The target is a putative DNA-binding protein of the Xre family from Actinomycetota, possibly a single domain of it. Its binding site combines a largely nonpolar patch between helices, an acidic loop and an exposed strand.

Target sequence: MDELAAARRRQGLSQTLVAARMGTSQSAVARLERGDLDPRLSTLERYAQAVGQTVDWQVRPPPETT

The binder is a nanobody, numbered sequentially along its chain, which starts as: QVQLVESGGALVQPGGSLRLSCAASGFPVSTAWMRWYRQAPGKEREWVAAITPGSGTTTYEDSVKGRFTISRDDARNTVYLQMNSLKPEDTAVYYCAALTVSSDAATNTIRFILHWGQGTQVTVSS

Predicted complex (target, then binder):
Amino acid sequence: MDELAAARRRQGLSQTLVAARMGTSQSAVARLERGDLDPRLSTLERYAQAVGQTVDWQVRPPPETT
Amino acid sequence: QVQLVESGGALVQPGGSLRLSCAASGFPVSTAWMRWYRQAPGKEREWVAAITPGSGTTTYEDSVKGRFTISRDDARNTVYLQMNSLKPEDTAVYYCAALTVSSDAATNTIRFILHWGQGTQVTVSS
């Protein structure tokens, strides 16, 4: 599964253009999309902005009895 | 519902070994960035190890390299942390975390969800 690359492709964008918008290399974008890079959250936000996507962040604790 | 349940934490002597488990439900572990963090008393939570989706490339914080190994069993939907040569400074609550990603073409949205387990206590004491 490669949800990031699918979003980029739907926007018609190359990895090189996304990398330029992020201020990083094409190889770094390729690694991120393959899941080979352990990204910081800010990196994921910059990626989403570069591909023109709305970002929805959620933090979910484990289910527990209150 | 997504759930992460850590287990395997114990009291061990210095130089000992433990294997922690993180049983996941609600998503395939192979599709998420799976990570271990730890938090020692009075300190901030720190990243320990990660395994990438798909191919399972592993990375480690410098202080644990060569001693800890993260692994993934896709059939059991479980992530492990093998901890060897344990030291007193490894004492902490260890948390499993999962970063999941989905996209919704209808709303032009990428959704990042960070899920946390409840943690398991590891104590290394002589």

The binder's CDR3 loop and the framework just beyond it pair, backbone to backbone, with the target strand from Thr54 to Arg60. Binder Ile110 and Phe112 rest on the nonpolar patch, while CDR1 and CDR2 meet the target loop from Gly35 to Pro39. However plausible they look, all structures and binding effects described here are computed, not measured.

Carrying p.Arg111His and p.Leu114Glu in CDR3, the binder forms a stronger predicted interaction than the starting design. His111 trades a salt bridge with target Asp56 for a hydrogen bond, and Glu114 keeps the strand pairing while adding contact with target Val59. Either edit could be responsible, and both pass into the current lead.

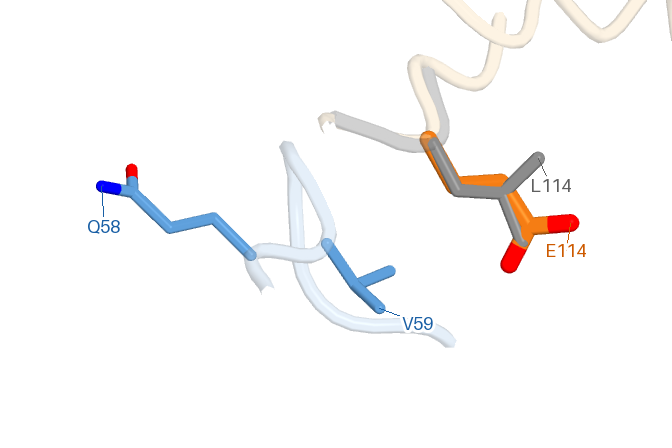
The p.Leu114Glu edit beside target Gln58 and Val59, with the old side chain gray, the new one orange and target residues blue. Each close-up shows one of several predicted models, with close polar atoms joined by dashes; only those that persist from model to model count as bonds in the text.

The variant with p.Thr31Met and p.Thr109Asn is expected to associate less readily than the current lead. Thr31 in CDR1 only grazes target Met1, whereas Thr109 in CDR3 lies against target Thr54. Threonine suits strands better than asparagine, which may matter, but the variant cannot be placed reliably on the target.

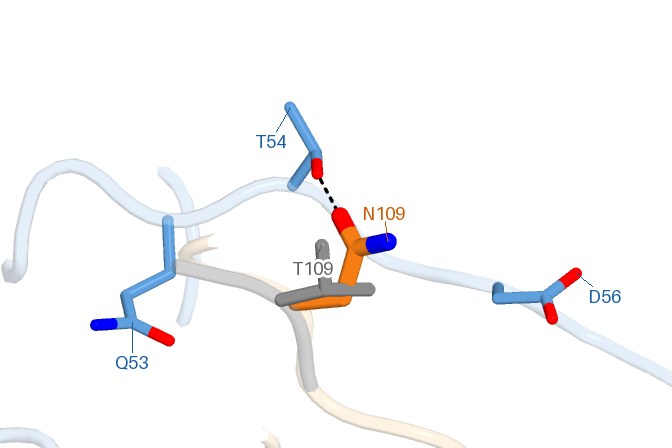
The p.Thr109Asn edit near target Gln53, Thr54 and Asp56.

Think of p.Arg35Lys with p.Ser102Gly as a predicted downgrade to binding. Lysine preserves the CDR1 salt bridge to target Asp38, and binder position 102 still only brushes target Glu3. Charge alone may not replace arginine's broad guanidinium group, or glycine may loosen CDR3, which loses contacts with target Gln11 and Thr54.

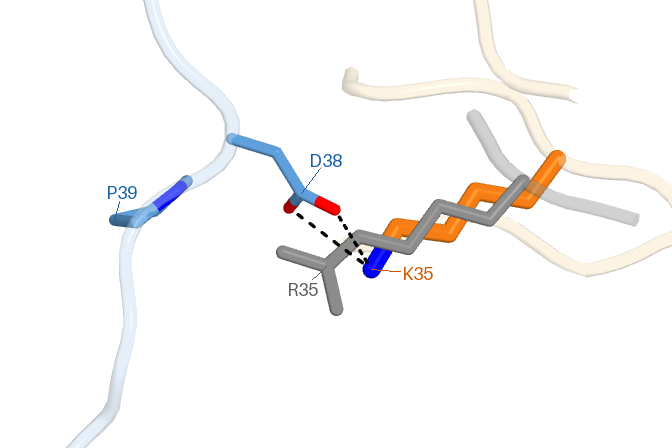
The p.Arg35Lys edit beside target Asp38 and Pro39.

This step assesses p.Thr31Ala with p.Ile113Arg, and modelled binding is weaker than that of the current lead. Ala31 makes no steady contact. Arg113 hydrogen-bonds to target Gln58 but gives up isoleucine's contact with target Arg60, and the backbone pairing with that residue is lost too. Repulsion between the arginines may fray the strand's end.

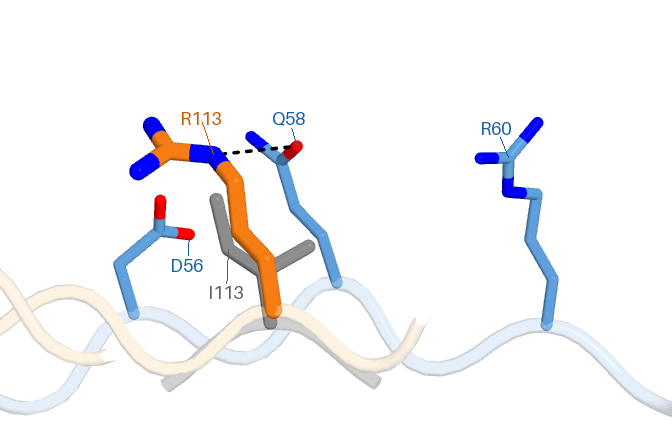
The p.Ile113Arg edit alongside target Asp56, Gln58 and Arg60.

Against the current lead, p.Ile110Thr and p.Phe112Tyr are predicted to make a poorer binder. Both residues keep their backbone pairing, but Thr110, though hydrogen-bonded to target Gln53, no longer covers target Leu4, Ala7 and Ala48. Tyr112 also loses target Leu4. Hydroxyl groups seem a poor exchange for nonpolar contact here.

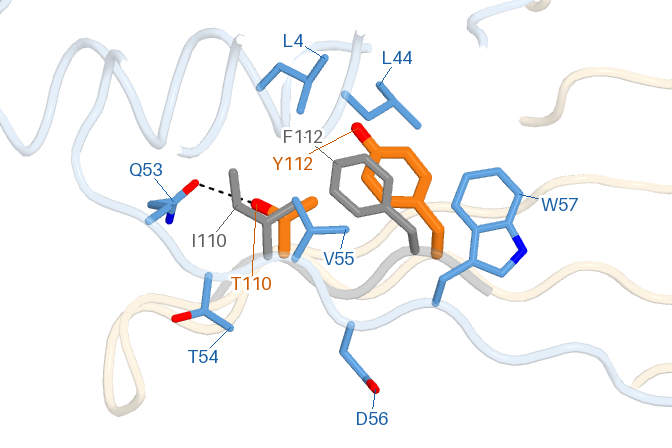
The p.Ile110Thr and p.Phe112Tyr edits with target Leu4, Leu44 and Gln53 through Trp57.

Introducing p.Ser103Pro and p.Ile113Leu into CDR3 lowers the predicted affinity. No dependable complex emerges, but proline cannot reproduce the side-chain hydrogen bonds from Ser103 to target Glu3 and Arg10. Leucine may also fit differently against target Gln58 and Arg60.

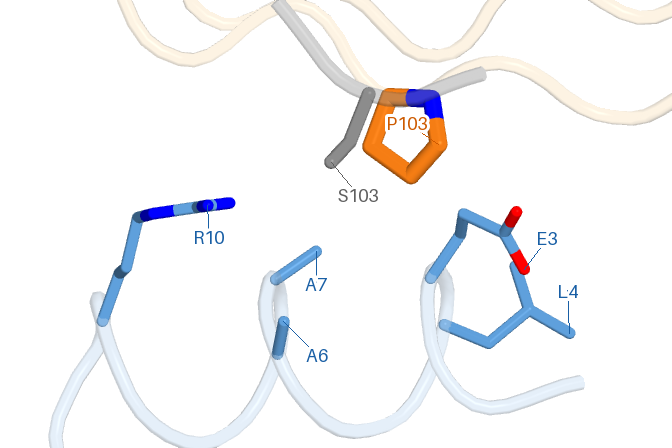
The p.Ser103Pro edit near target Glu3, Ala7 and Arg10.

With p.Thr52Tyr and p.Val101His, the binder forms a weaker computed interaction than the current lead. Thr52 in CDR2 nestles against target Gly35 to Leu37, and Val101 in CDR3 touches target Leu4. The new arrangement is uncertain, though tyrosine could crowd the loop and histidine may be too polar beside leucine.

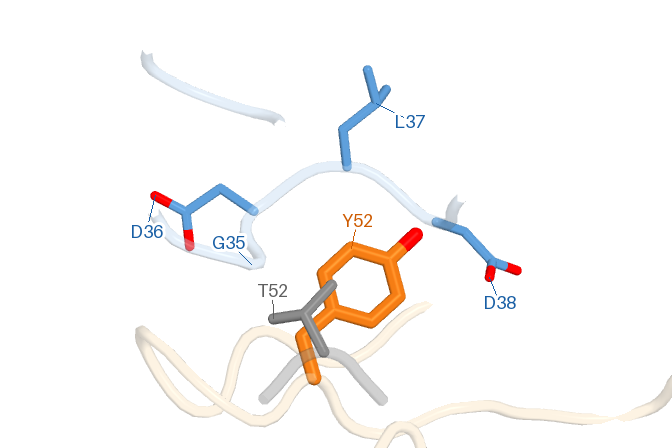
The p.Thr52Tyr edit beside target Gly35 through Asp38.

The variant bearing p.Ala105Gln and p.Phe112Asn is predicted to associate far less readily than the current lead, and has no trustworthy bound structure. Ala105 lies against target Arg10, while Phe112 fills the space among target Leu4, Leu44, Val55 and Trp57. A small polar amide in that hydrophobic space is the likelier culprit.

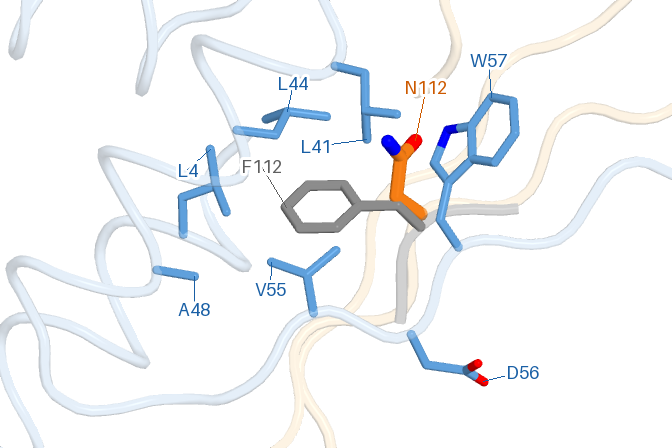
The p.Phe112Asn edit among target Leu4, Leu44, Val55 and Trp57.

Regard p.Arg35Ala with p.Ser55Ile as a large downgrade to predicted binding. Ser55 in CDR2 scarcely reaches target Asp36, so suspicion falls on Ala35, which cannot form arginine's salt bridge with target Asp38. The model is too uncertain to confirm this.

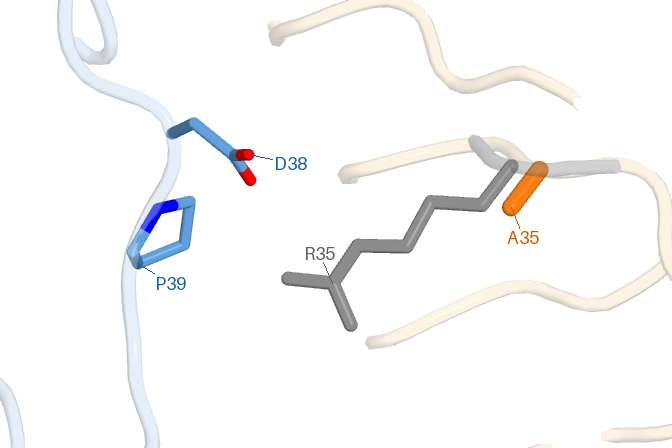
The p.Arg35Ala edit next to target Asp38 and Pro39.

Under assessment next are p.Trp33Tyr and p.Phe112Leu, whose computed binding is stronger than that of the current lead. In CDR1, Tyr33 forfeits tryptophan's hydrogen bond to the backbone of target Leu37 but adds contact with target Met1 and Gly35. Leu112 releases target Leu4 while holding target Leu44, Val55 and Trp57, so an aromatic ring appears dispensable there. Both edits are kept.

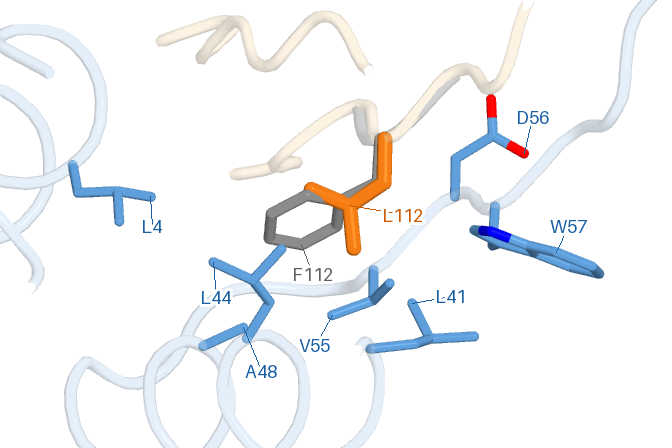
The p.Phe112Leu edit among target Leu4, Leu44, Val55 and Trp57.

Relative to the current lead, p.Arg35Leu and p.Thr52His are expected to leave a much poorer binder. Leucine offers no charge to target Asp38, and histidine is bulkier than the threonine lying against target Asp36 and Leu37. Either could disturb recognition of the loop, although the variant's contacts cannot be assigned.

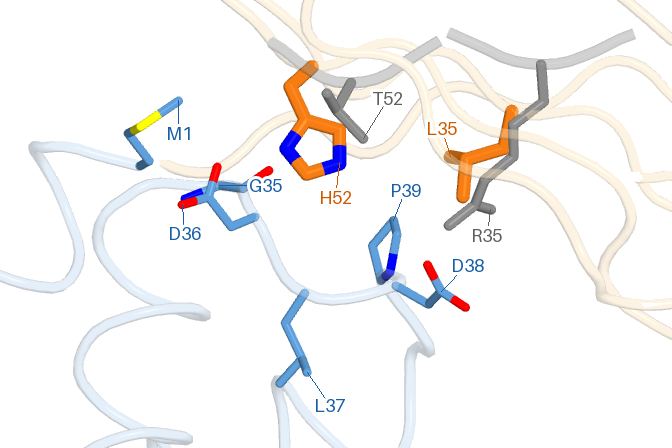
The p.Arg35Leu and p.Thr52His edits with target Met1 and Gly35 through Pro39.

Introducing p.Val101Ile and p.Ser102Lys raises the predicted affinity. Ile101 retains target Leu4 and exchanges target Met1 for Leu44, whereas Lys102, like serine, hardly meets target Glu3. A longer reach into the nonpolar patch is a plausible cause, though lysine's charge may help. Both edits join the current lead.

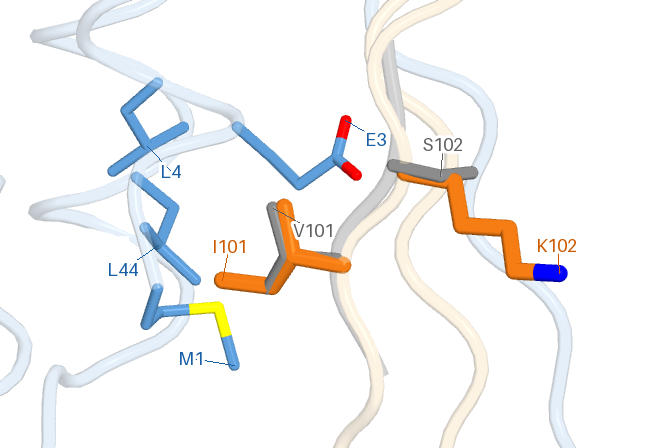
The p.Val101Ile and p.Ser102Lys edits near target Met1, Glu3, Leu4 and Leu44.

Carrying p.Tyr33His and p.Ile101Leu, the binder forms a far weaker modelled interaction than the current lead. His33 keeps target Gly35 and Pro39 but loses Asp38, while Leu101 touches the same target leucines as isoleucine. Ring size or branching may matter, but these contacts hardly explain so large a fall.

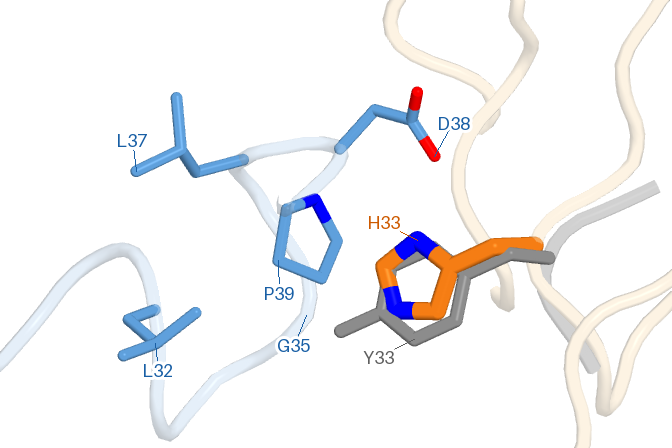
The p.Tyr33His edit beside target Gly35, Asp38 and Pro39.

The variant with p.Tyr33Trp and p.Glu114Leu, both reversions, is expected to associate much less readily than the current lead. Trp33 regains its hydrogen bond to target Leu37, yet binder Ala50 and Thr52 lose contact with target Asp38 and Leu37, respectively. Leu114 lets go of target Val59. The restored bond apparently does not offset the lost packing.

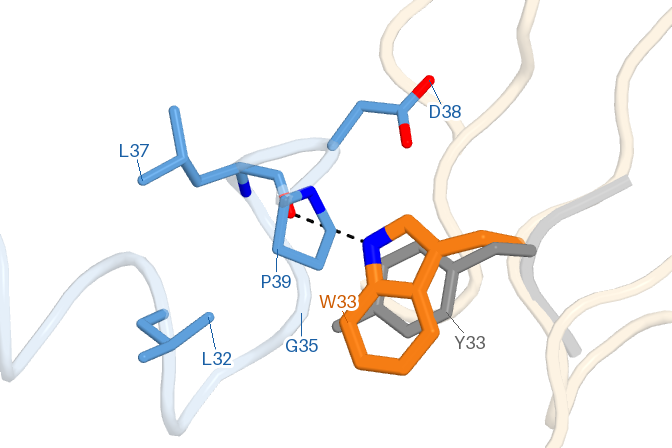
The p.Tyr33Trp edit beside target Gly35, Leu37, Asp38 and Pro39.

Think of p.Tyr33Trp with p.Ile113Val as a steep downgrade to computed binding. Trp33 again bonds to target Leu37, and Val113 settles against target Arg60, which isoleucine only skims in the current lead. The contacts offer no clear explanation, but two large losses sharing tryptophan suggest that tyrosine suits this background better.

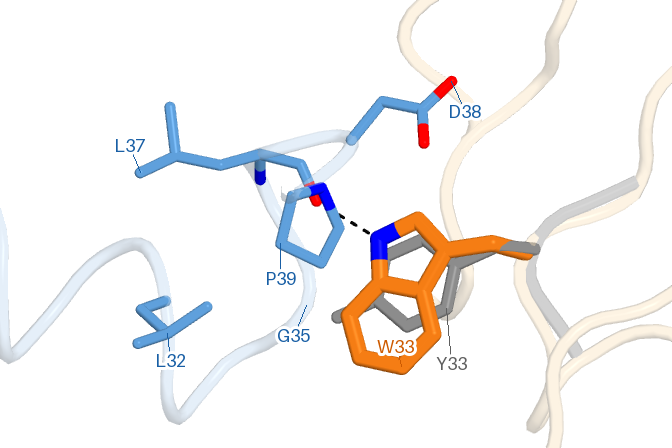
The p.Tyr33Trp edit with target Leu32, Leu37 and Pro39.

This step concerns p.Pro53Ser with p.His111Arg, and predicted binding is weaker than that of the current lead. In CDR2, Ser53 retains little of proline's contact with target Met1. Arg111 recovers its salt bridge to target Asp56 but lacks histidine's packing there. As in the first step, close fit may count for more than charge, though neither step isolates that position.

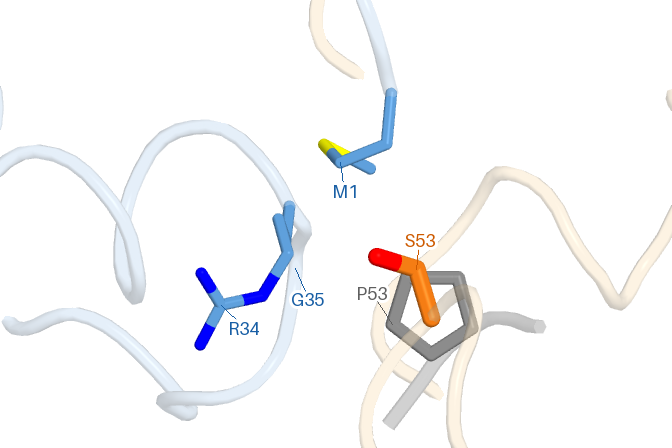
The p.Pro53Ser edit near target Met1, Arg34 and Gly35.

Against the current lead, p.Ile101Tyr and p.Asn108Thr are predicted to give a far poorer binder, with no reliable placement on the target. Tyrosine may be too large for isoleucine's place against target Leu4 and Leu44, and threonine could disturb the backbone pairing of binder Asn108 with target Thr54.

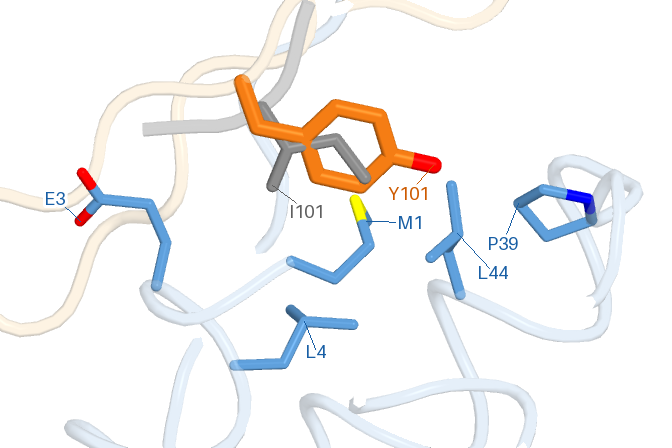
The p.Ile101Tyr edit among target Met1, Leu4, Pro39 and Leu44.

The best design overall carries p.Trp33Tyr, p.Val101Ile, p.Ser102Lys, p.Arg111His, p.Phe112Leu and p.Leu114Glu. It is predicted to bind far better than the starting design, with moderate confidence in the modelled interface.

Final sequence: QVQLVESGGALVQPGGSLRLSCAASGFPVSTAYMRWYRQAPGKEREWVAAITPGSGTTTYEDSVKGRFTISRDDARNTVYLQMNSLKPEDTAVYYCAALTIKSDAATNTIHLIEHWGQGTQVTVSS

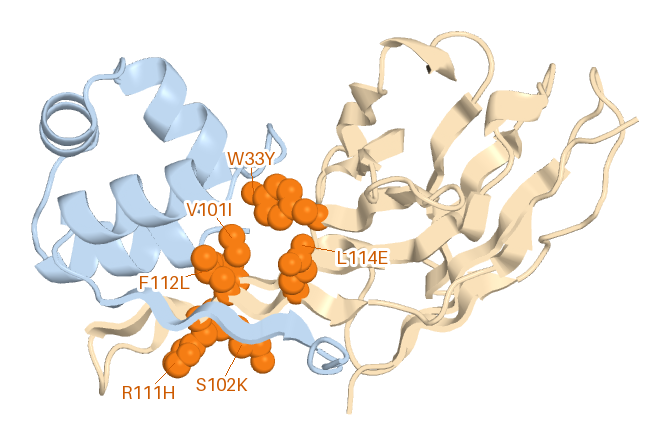
The final complex, with the target pale blue, the binder pale orange and side chains that differ from the start as orange spheres.

The predictions favor a binder that pairs with the target strand through the backbone of positions 108, 110, 112, 114 and 116, and covers the nonpolar patch with aliphatic side chains: Ile101, Ile110 and Leu112. At the acidic loop they favor binder Arg35 for its salt bridge, Tyr33 for packing, and compact Thr52 and Pro53. Binder Ser103 and His111 supply hydrogen bonds to target Arg10 and Asp56, respectively, and Glu114 adds contact with target Val59.

Because the edits come in pairs, each single-position preference is an inference. With that caution, the predictions argue against polar side chains at binder positions 101, 110 and 112, any of the tested replacements for Arg35, tryptophan or histidine at 33, rings at 52, proline at 103 and a positive charge at 113.